Tuning an antibody against a bacterial thioredoxin

The target is a thioredoxin from a candidate division WOR-3 bacterium. Its binding site centers on a short helix carrying acidic and hydrophobic side chains, together with neighboring loops and strands.

Target sequence: MILYLFGNQNCDICKKILEKLRYYKENFNKDIEIIYFDTETPDGMAEACFYDVWDIPQVILMKDGKIIKRWQKTAPTFEELNQLWKS

The binder is an antibody Fv, which starts as: VH: EVQLLESGGGLVQPGGSLRLSCAASGISFSDKGLSYWVRQAPGKGLEWIGSIVGGSKSFTYYADSAKGRFTISRDNSKNTLYLQMNSLRAEDTAVYYCARLPGEGGKRFELWGQGTLVTVSS VL: DIQMTQSPSSLSASVGDRVTITCQASESINPERLAWYQQKPGKAPKLLIYRNDNLESGVPSRFSGSGSGTDFTLTISSLQPEDFATYYCQQWSTSSPLRLTFGGGTKVEIK

Modelled complex:
């Protein structure tokens, strides 16, 4: 499973979400991958357009190349991530 | 009504230049999104030419066949995209389409124009 | 650079037939990066399927997409008269720089 986070450097909520996701990875599931897309960069903006990300922050959980769930302006809970990891 | 309309096609000599326009109505190119140009030579398949992504801040990408000769730009006051084509060659003869992937606040659907024909011939 | 190879290049079928069109990538791609388009003569392409298996708004349910790795399939479960057209697969890549690549097309003709 991969977590995509869309954000930028001027977004305090984006920074807090990234810290929360990194904490989850380090303490609960080191196998999860976190990919950050900075929407102020060319490639990050292109990814946002292709995944229909209009507002930041947005978290997207990917499994086997498919979108499983999105969180707009919030992070998934650790309980949610544990449940979705096992499904 | 939501639509894209290409214009500016025509007959041009090799080495010449032409600017194509893609005017939008019902949507705004200043909103975040992805727009792109695709061409189709007579009887041939589709070829991506280049893209412009973003809203007020935007980025451009080009196919190898277009790099150095073609430039994508946008005029938000006219809600229009442009494809500036320089150093045209016979192999650039094609119908040129603009397309828009929905952006900010949009629903998931893709818009295409009707196309404009460019003929590069002596 | 990822090439997309479609097969067959053309086919003949009757109304009511099940039609299968394949698209093969030169290397494994993320299914979220694959789309299918329909084009009728003299018309712009129309998006049918995005992110491998999602129908675009207004597309009939007889169209479906599937696949993973290098092999992807567009299926028309019961061919209708309005489905005689050329079909293209397309992928996009963000491995600097952004690139979109179309397959060569598959023409579906009346038998």
């Amino acid at each position: 499973m991969i977590l995509y986070l869309f954000g930028n450097q001027n977004c305090d909520i984006c920074k807090k979400i990234l810290e929360k996701l990194r904490y989850y990875k380090e303490n609960f599931n080191k196998d999860i991958e976190i990919i950050y897309f900075d929407t102020e960069t060319p490639d990050g903006m292109a990814e946002a357009c292709f995944y229909d990300v209009w507002d930041i922050p947005q978290v997207i959980l990917m499994k086997d190349g498919k979108i499983i769930k999105r969180w707009q302006k919030t992070a998934p809970t650790f309980e949610e991530l544990n449940q979705l990891w096992k499904s | 009504e939501v639509q894209l309309l290409e214009s500016g096609g025509g007959l041009v000599q090799p080495g010449g230049s032409l600017r194509l326009s893609c005017a939008a109505s019902g949507i705004s190119f200043s909103d975040k999104g992805l727009s792109y140009w695709v061409r189709q030579a007579p009887g041939k398949g589709l070829e991506w030419i280049g893209s412009i992504v973003g809203g007020s801040k935007s980025f451009t990408y080009y196919a190898d066949s277009a790099k150095g000769r073609f430039t994508i730009s946008r005029d938000n006051s006219k809600n229009t995209l442009y494809l500036q084509m320089n150093s045209l060659r016979a192999e650039d003869t094609a119908v040129y389409y603009c397309a828009r992937l929905p952006g900010e606040g949009g629903k998931r659907f893709e818009l295409w124009g009707q196309g404009t024909l460019v003929t590069v011939s002596s | 650079d990822i090439q997309m190879t479609q097969s067959p290049s053309s086919l003949s079928a009757s109304v009511g037939d099940r039609v299968t069109i394949t698209c093969q990538a030169s290397e494994s791609i993320n299914p979220e990066r694959l789309a299918w388009y329909q084009q009728k003569p003299g018309k712009a392409p129309k998006l049918l399927i995005y992110r491998n298996d999602n129908l675009e708004s207004g597309v009939p349910s007889r169209f479906s997409g599937s696949g993973s790795g290098t092999d992807f399939t567009l299926t028309i479960s019961s061919l209708q008269p309005e489905d005689f057209a050329t079909y293209y697969c397309q992928q996009w890549s963000t491995s600097s720089p952004l690139r979109l690549t179309f397959g060569g097309g598959t023409k579906v003709e009346i038998k």

Every structure and binding effect here comes from computation, with nothing measured at the bench. Numbering runs sequentially along each chain. Binder residues are marked heavy or light, and the rest belong to the target. Each mutant is compared with the baseline, the best design so far, which changes only when a mutant beats it.

Light Asn30 grazes the target's Tyr4. Will light N30D let the binder engage more strongly? No, about as strongly, the prediction says. The aspartate rests against Gly65 and light Glu32 reaches Ile67, but light Thr94 lets go of Glu47, so gains and losses may cancel.

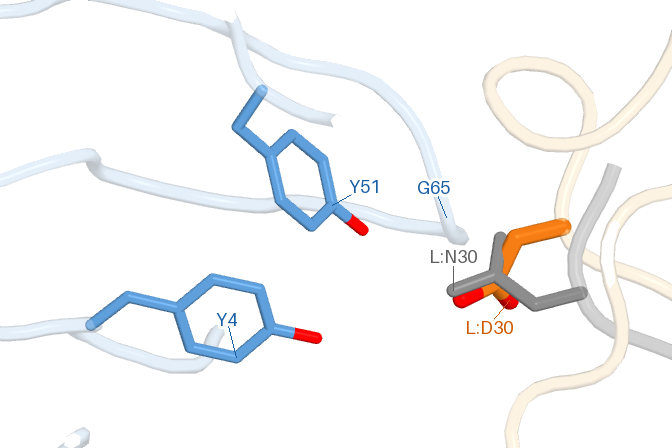
Light N30D near Tyr4, Tyr51 and Gly65, with the old side chain gray, the new one orange and target residues blue. Only one of the repeated predictions is pictured each time, with dashes for its possible hydrogen bonds; a bond that most other predictions lack is treated as absent in the text.

Light Trp92 lies against Glu47, Phe50 and Tyr51. Is the binder worse after light W92S? Yes, it is predicted to bind worse. Serine keeps only the Phe50 contact, probably because it is too small to span the surface that the indole ring covers.

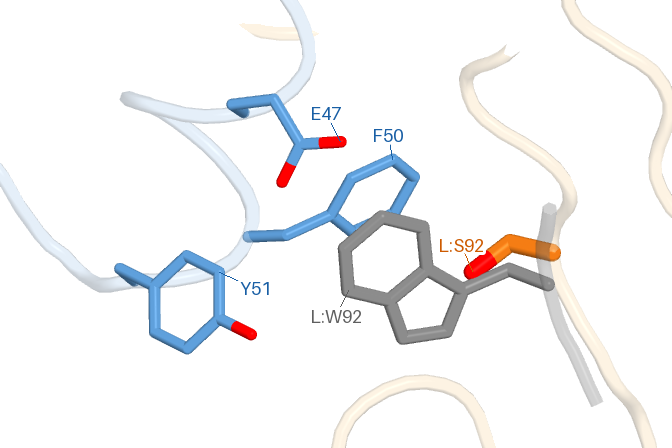
Light W92S with the target's Glu47, Phe50 and Tyr51.

Light Thr94 hydrogen-bonds to Glu47, and light Leu100 just brushes Phe50. Do light T94S and L100I reduce affinity? No, predicted affinity seems steady. Neither new residue keeps a stable hold on the target, which suggests the original contacts contribute little here.

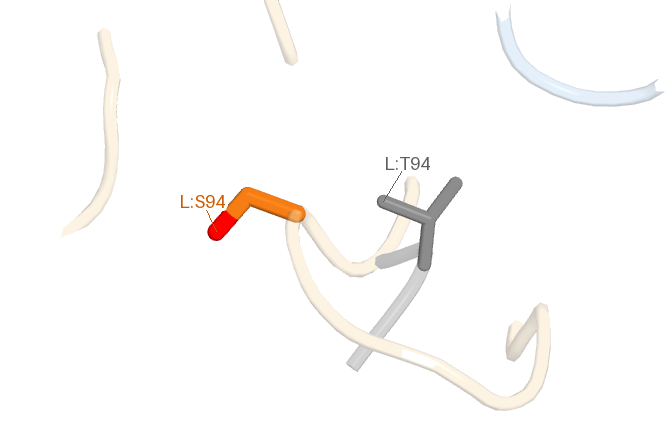
Light T94S, with the old binder laid onto the new pose and no target residue close enough to draw.

Heavy Lys57 skims Glu40, while light Glu32 sits against Tyr51, Met62 and Gly65. If the baseline acquires heavy K57Y and light E32W, which way does binding move? Downward, by the prediction. The mutant has no reliably modelled pose, so contacts cannot explain the loss or show which aromatic residue is responsible.

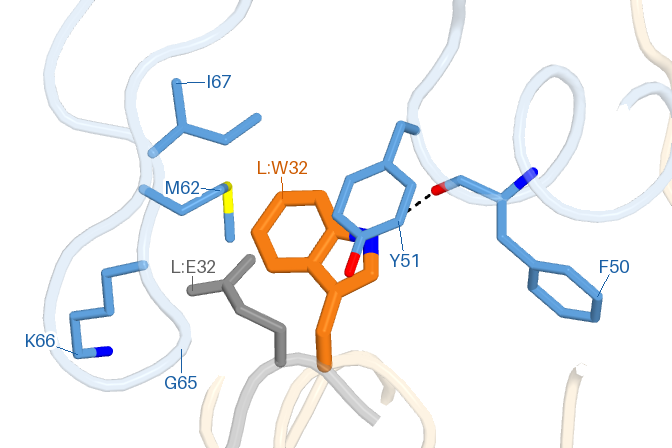
Light E32W among the target's Phe50, Tyr51, Met62, Gly65 and Ile67.

Heavy Gly33 hardly reaches Cys49, and heavy Gly106 has no lasting contact. Is heavy G33I with G106M a gain, a loss or neutral? A predicted loss. Neither side chain adds a contact, and the pose shifts, bringing heavy Asp31 and heavy Glu104 onto the target while heavy Tyr61 loses a hydrogen bond to Asp43. One or both glycines may permit loop shapes that larger residues disfavor.

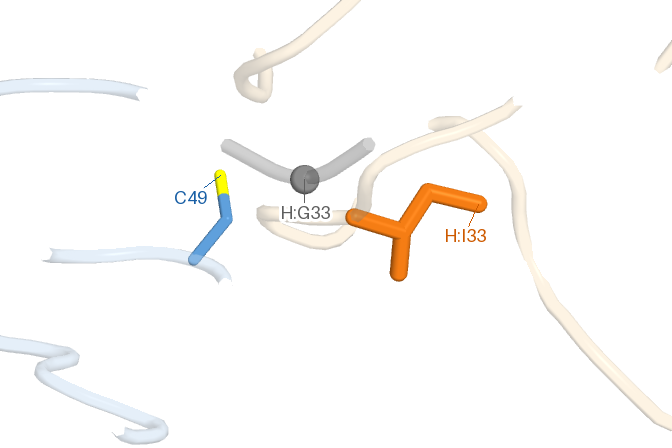
Heavy G33I beside the target's Cys49.

Heavy Phe59 covers Glu40, Thr41, Pro42 and Met45, and light Arg33 forms a salt bridge with Glu47. Does the binder do better with heavy F59I and light R33N? No, it is predicted to bind far worse. No trustworthy pose emerges. Giving up a broad ring and a charge pair together is plausibly costly, though their shares cannot be separated.

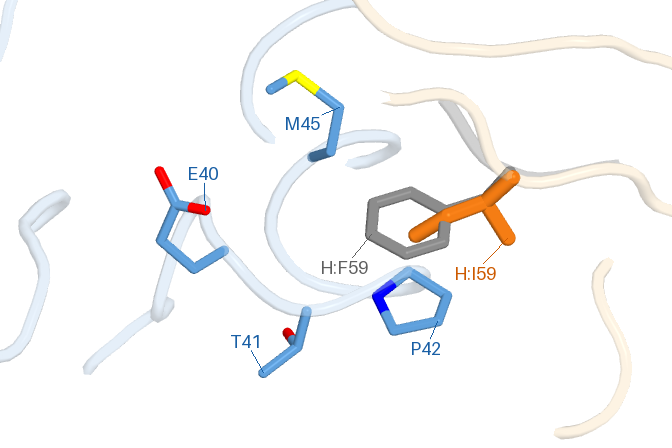
Heavy F59I, laid onto the earlier design's pose, with the target's Glu40, Thr41, Pro42 and Met45.

Light Arg51 makes a salt bridge with Asp52 and touches Ile67, but also sits near the target's positive Arg70. Will light R51W let the binder engage more strongly? Yes, more strongly in the prediction, and this mutant becomes the baseline. Tryptophan packs against Tyr51, Asp52 and Ile67 and hydrogen-bonds to the Phe50 backbone. Wider packing and relief from charge repulsion probably outweigh the lost salt bridge.

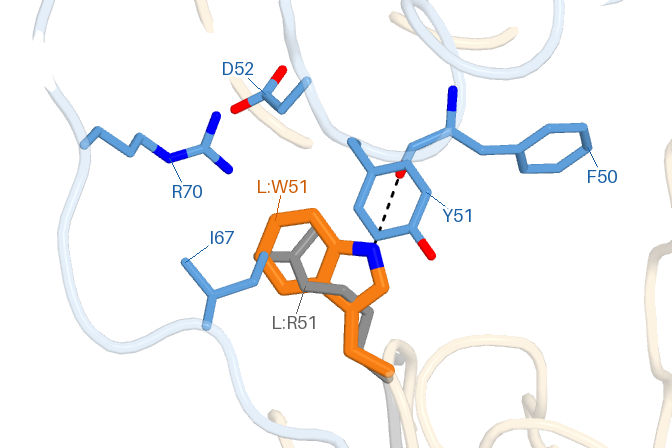
Light R51W with the target's Phe50, Tyr51, Asp52, Ile67 and Arg70.

Light Thr94 now touches Asp43 as well as bonding to Glu47. Is the binder worse after light T94R? No, it is expected to bind about the same. Arginine only grazes Ile35 and Glu47, a reminder that a positive charge near acidic residues does not guarantee a salt bridge.

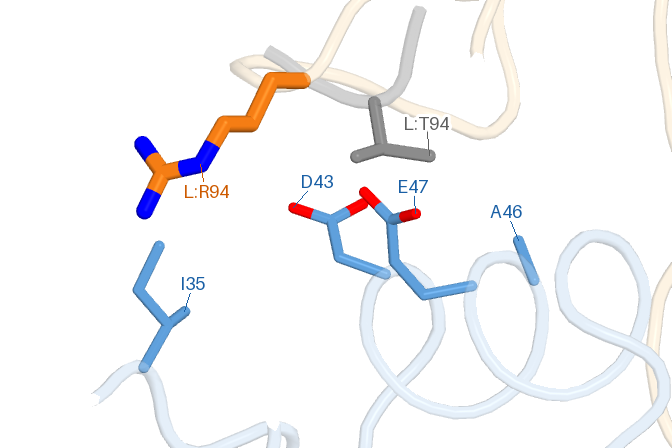
Light T94R with the target's Ile35, Asp43, Ala46 and Glu47.

Light Glu32 hydrogen-bonds to Tyr51 in this baseline and leans on Met62. Does light E32F reduce affinity? Yes, predicted affinity falls sharply. The ring contacts Tyr51 and Ile67 but cannot make the hydrogen bond, and neighboring light Pro31 comes off Gly65. A bulky residue may keep this loop from settling against the target.

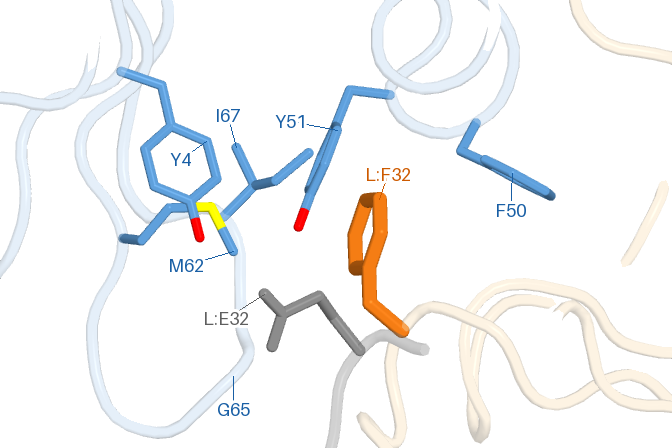
Light E32F among the target's Tyr4, Tyr51, Met62, Gly65 and Ile67.

Heavy Arg108 rests against Asp52, and light Arg33 pairs with Glu47. Where would binding go with heavy R108S and light R33M? Steeply downward, according to the prediction. The pose is too uncertain to read, but removing positive charges that face acidic residues is a likely cause.

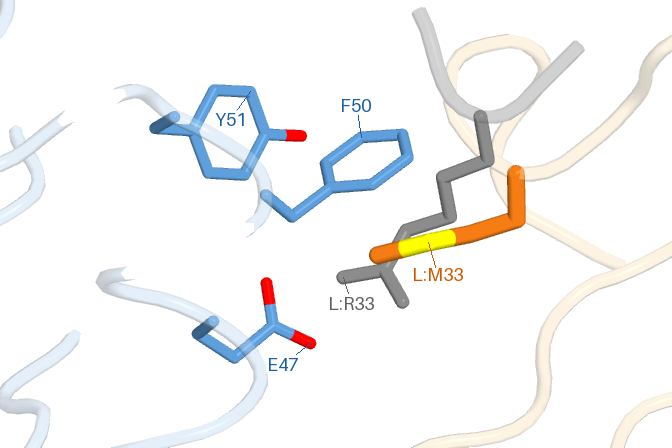
Light R33M with the target's Glu47, Phe50 and Tyr51.

Light Glu32 still contacts Tyr51 and Met62. Is light E32A a gain, a loss or neutral? A predicted gain, and it joins light R51W in the baseline. Alanine stays against Tyr51 while its backbone hydrogen-bonds to that of Gly65, and light Asn30 gains a bond to Tyr4. A small side chain seems to let the loop fit closely, consistent with the losses for phenylalanine and the double mutant with tryptophan here.

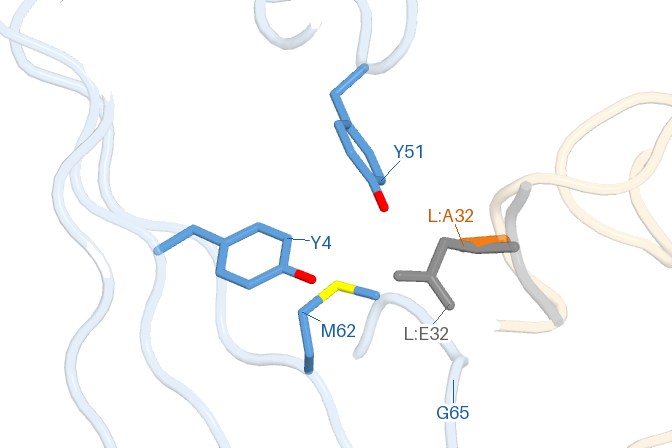
Light E32A with the target's Tyr4, Tyr51, Met62 and Gly65.

Heavy Ser58 has no stable target contact, while heavy Leu101 lies against Phe50. Does the binder do better with heavy S58T and L101R? Yes, predicted binding improves, and both mutations enter the baseline. The threonine stays off the target, and the arginine hydrogen-bonds to the Cys49 backbone. Light Leu98 picks up Phe50, although heavy Tyr61 loses its bonds to Asp43. The new contacts may help, but neither mutation is tested alone.

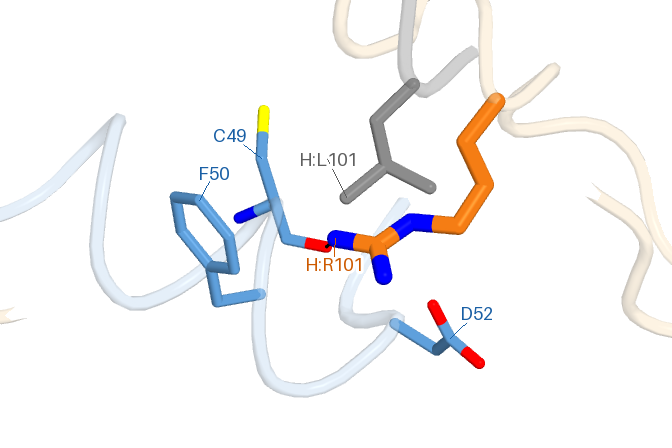
Heavy L101R with the target's Cys49, Phe50 and Asp52.

Heavy Arg101 now holds the Cys49 backbone. Will heavy R101D let the binder engage more strongly? No, far less strongly, as computed. Aspartate loses that hydrogen bond and puts a negative charge near Asp52. Repulsion, which neither leucine nor arginine would suffer there, probably adds to the cost.

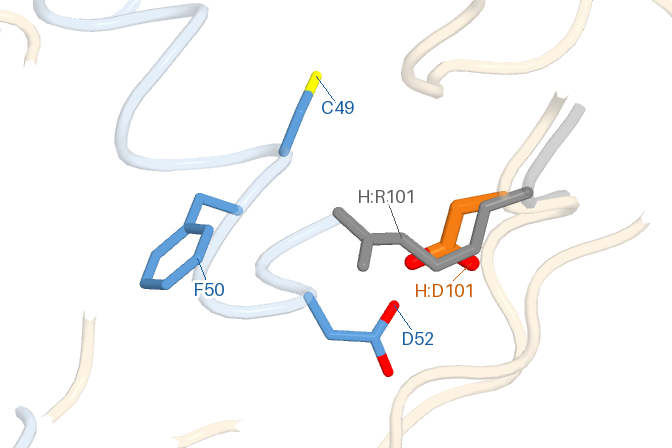
Heavy R101D with the target's Cys49, Phe50 and Asp52.

Light Arg33 bridges to Glu47, and light Leu100 now packs against Phe50. Is the binder worse after light R33K and L100M? Yes, modelled binding is worse. Lysine keeps the salt bridge and touches Phe50, but methionine makes no lasting contact, heavy Leu34 leaves Phe50 and light Trp92 leaves Tyr51. Preserving charge is apparently not enough when the surrounding packing loosens.

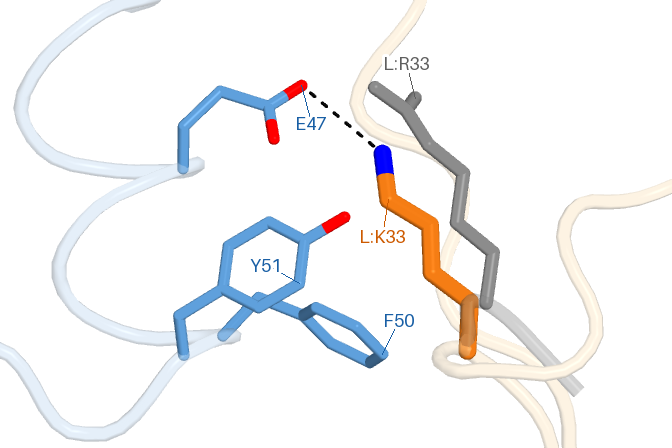
Light R33K with the target's Glu47, Phe50 and Tyr51.

Heavy Phe59 still spans Glu40, Thr41, Pro42 and Met45. Does heavy F59M reduce affinity? No, computed affinity seems steady, and the baseline keeps phenylalanine. Long, flexible methionine reaches the same residues, suggesting that coverage matters more here than aromaticity.

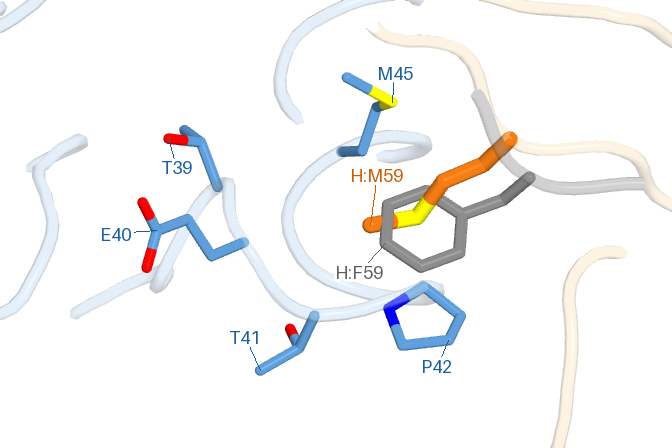
Heavy F59M with the target's Thr39, Glu40, Thr41, Pro42 and Met45.

If that same ring gives way to leucine, in heavy F59L, which direction does binding move? Far downward, the prediction says. Leucine holds only Met45, and contacts with Tyr4 and Tyr51 are lost elsewhere. Its shorter, branched shape probably cannot cover the patch as phenylalanine and methionine do, which also fits the earlier double mutant containing isoleucine.

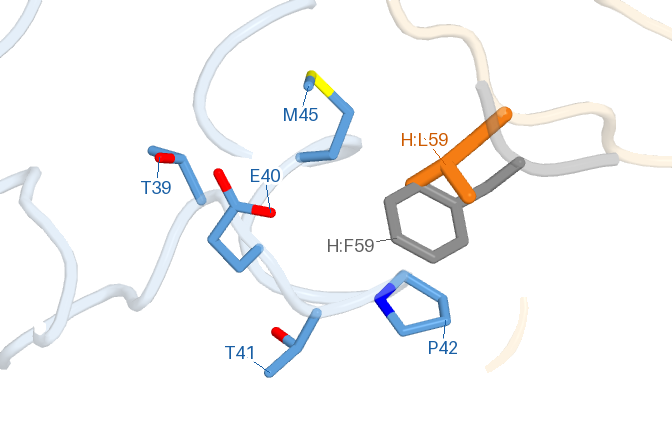
Heavy F59L with the target's Thr39, Glu40, Thr41, Pro42 and Met45.

Heavy Arg108 forms a salt bridge with Asp52, and light Trp92 covers Glu47, Phe50 and Tyr51. Is heavy R108S with light W92R a gain, a loss or neutral? A large predicted loss. Serine scarcely reaches Asp52, the new arginine touches only Phe50, and heavy Arg101 loses its bond to Cys49. Lost charge pairing and reduced packing may both contribute.

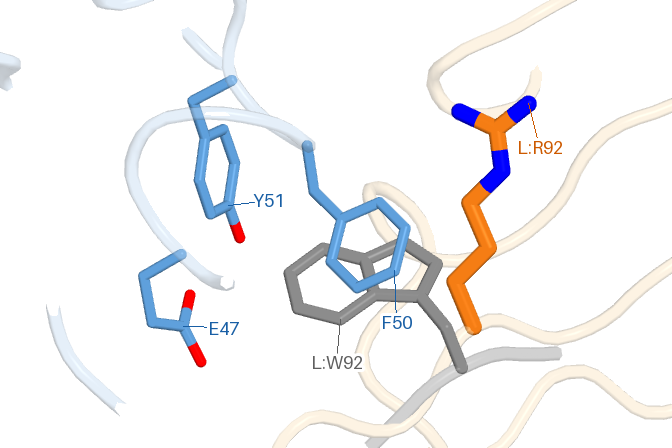
Light W92R with the target's Glu47, Phe50 and Tyr51.

The best design overall carries light E32A and R51W with heavy S58T and L101R. It is predicted to bind far better than the starting design, and its interface is modelled with confidence.

Final sequence: VH: EVQLLESGGGLVQPGGSLRLSCAASGISFSDKGLSYWVRQAPGKGLEWIGSIVGGSKTFTYYADSAKGRFTISRDNSKNTLYLQMNSLRAEDTAVYYCARRPGEGGKRFELWGQGTLVTVSS VL: DIQMTQSPSSLSASVGDRVTITCQASESINPARLAWYQQKPGKAPKLLIYWNDNLESGVPSRFSGSGSGTDFTLTISSLQPEDFATYYCQQWSTSSPLRLTFGGGTKVEIK

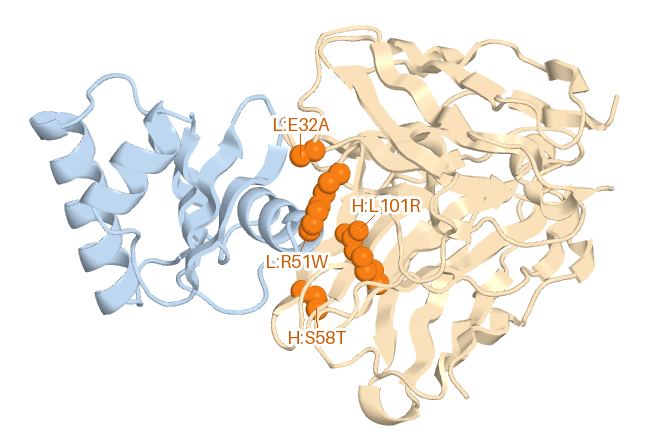
The final complex, with the target pale blue, the binder pale orange and side chains that differ from the start as orange spheres.

So what does this thioredoxin want from a binder? The predictions favor broad packing around its Phe50 and Tyr51, with tryptophans at light 51 and light 92 and leucines nearby. At heavy 59 they favor phenylalanine or methionine, able to cover the patch around Pro42. Light 32 does best with a small alanine, which appears to let backbone meet backbone at Gly65, while light 94 tolerates quite different side chains.

They also favor well-placed arginines: light 33 facing Glu47, heavy 108 facing Asp52 and heavy 101 at the Cys49 backbone, though much of that evidence comes from paired mutations. The choices to avoid, on these predictions, are bulk at light 32, a small residue at light 92, a short branched one at heavy 59, and enlarging the glycines at heavy 33 and heavy 106 together. Like charges are best kept apart too, whether an acid at heavy 101 beside the target's Asp52 or an arginine at light 51 beside its Arg70.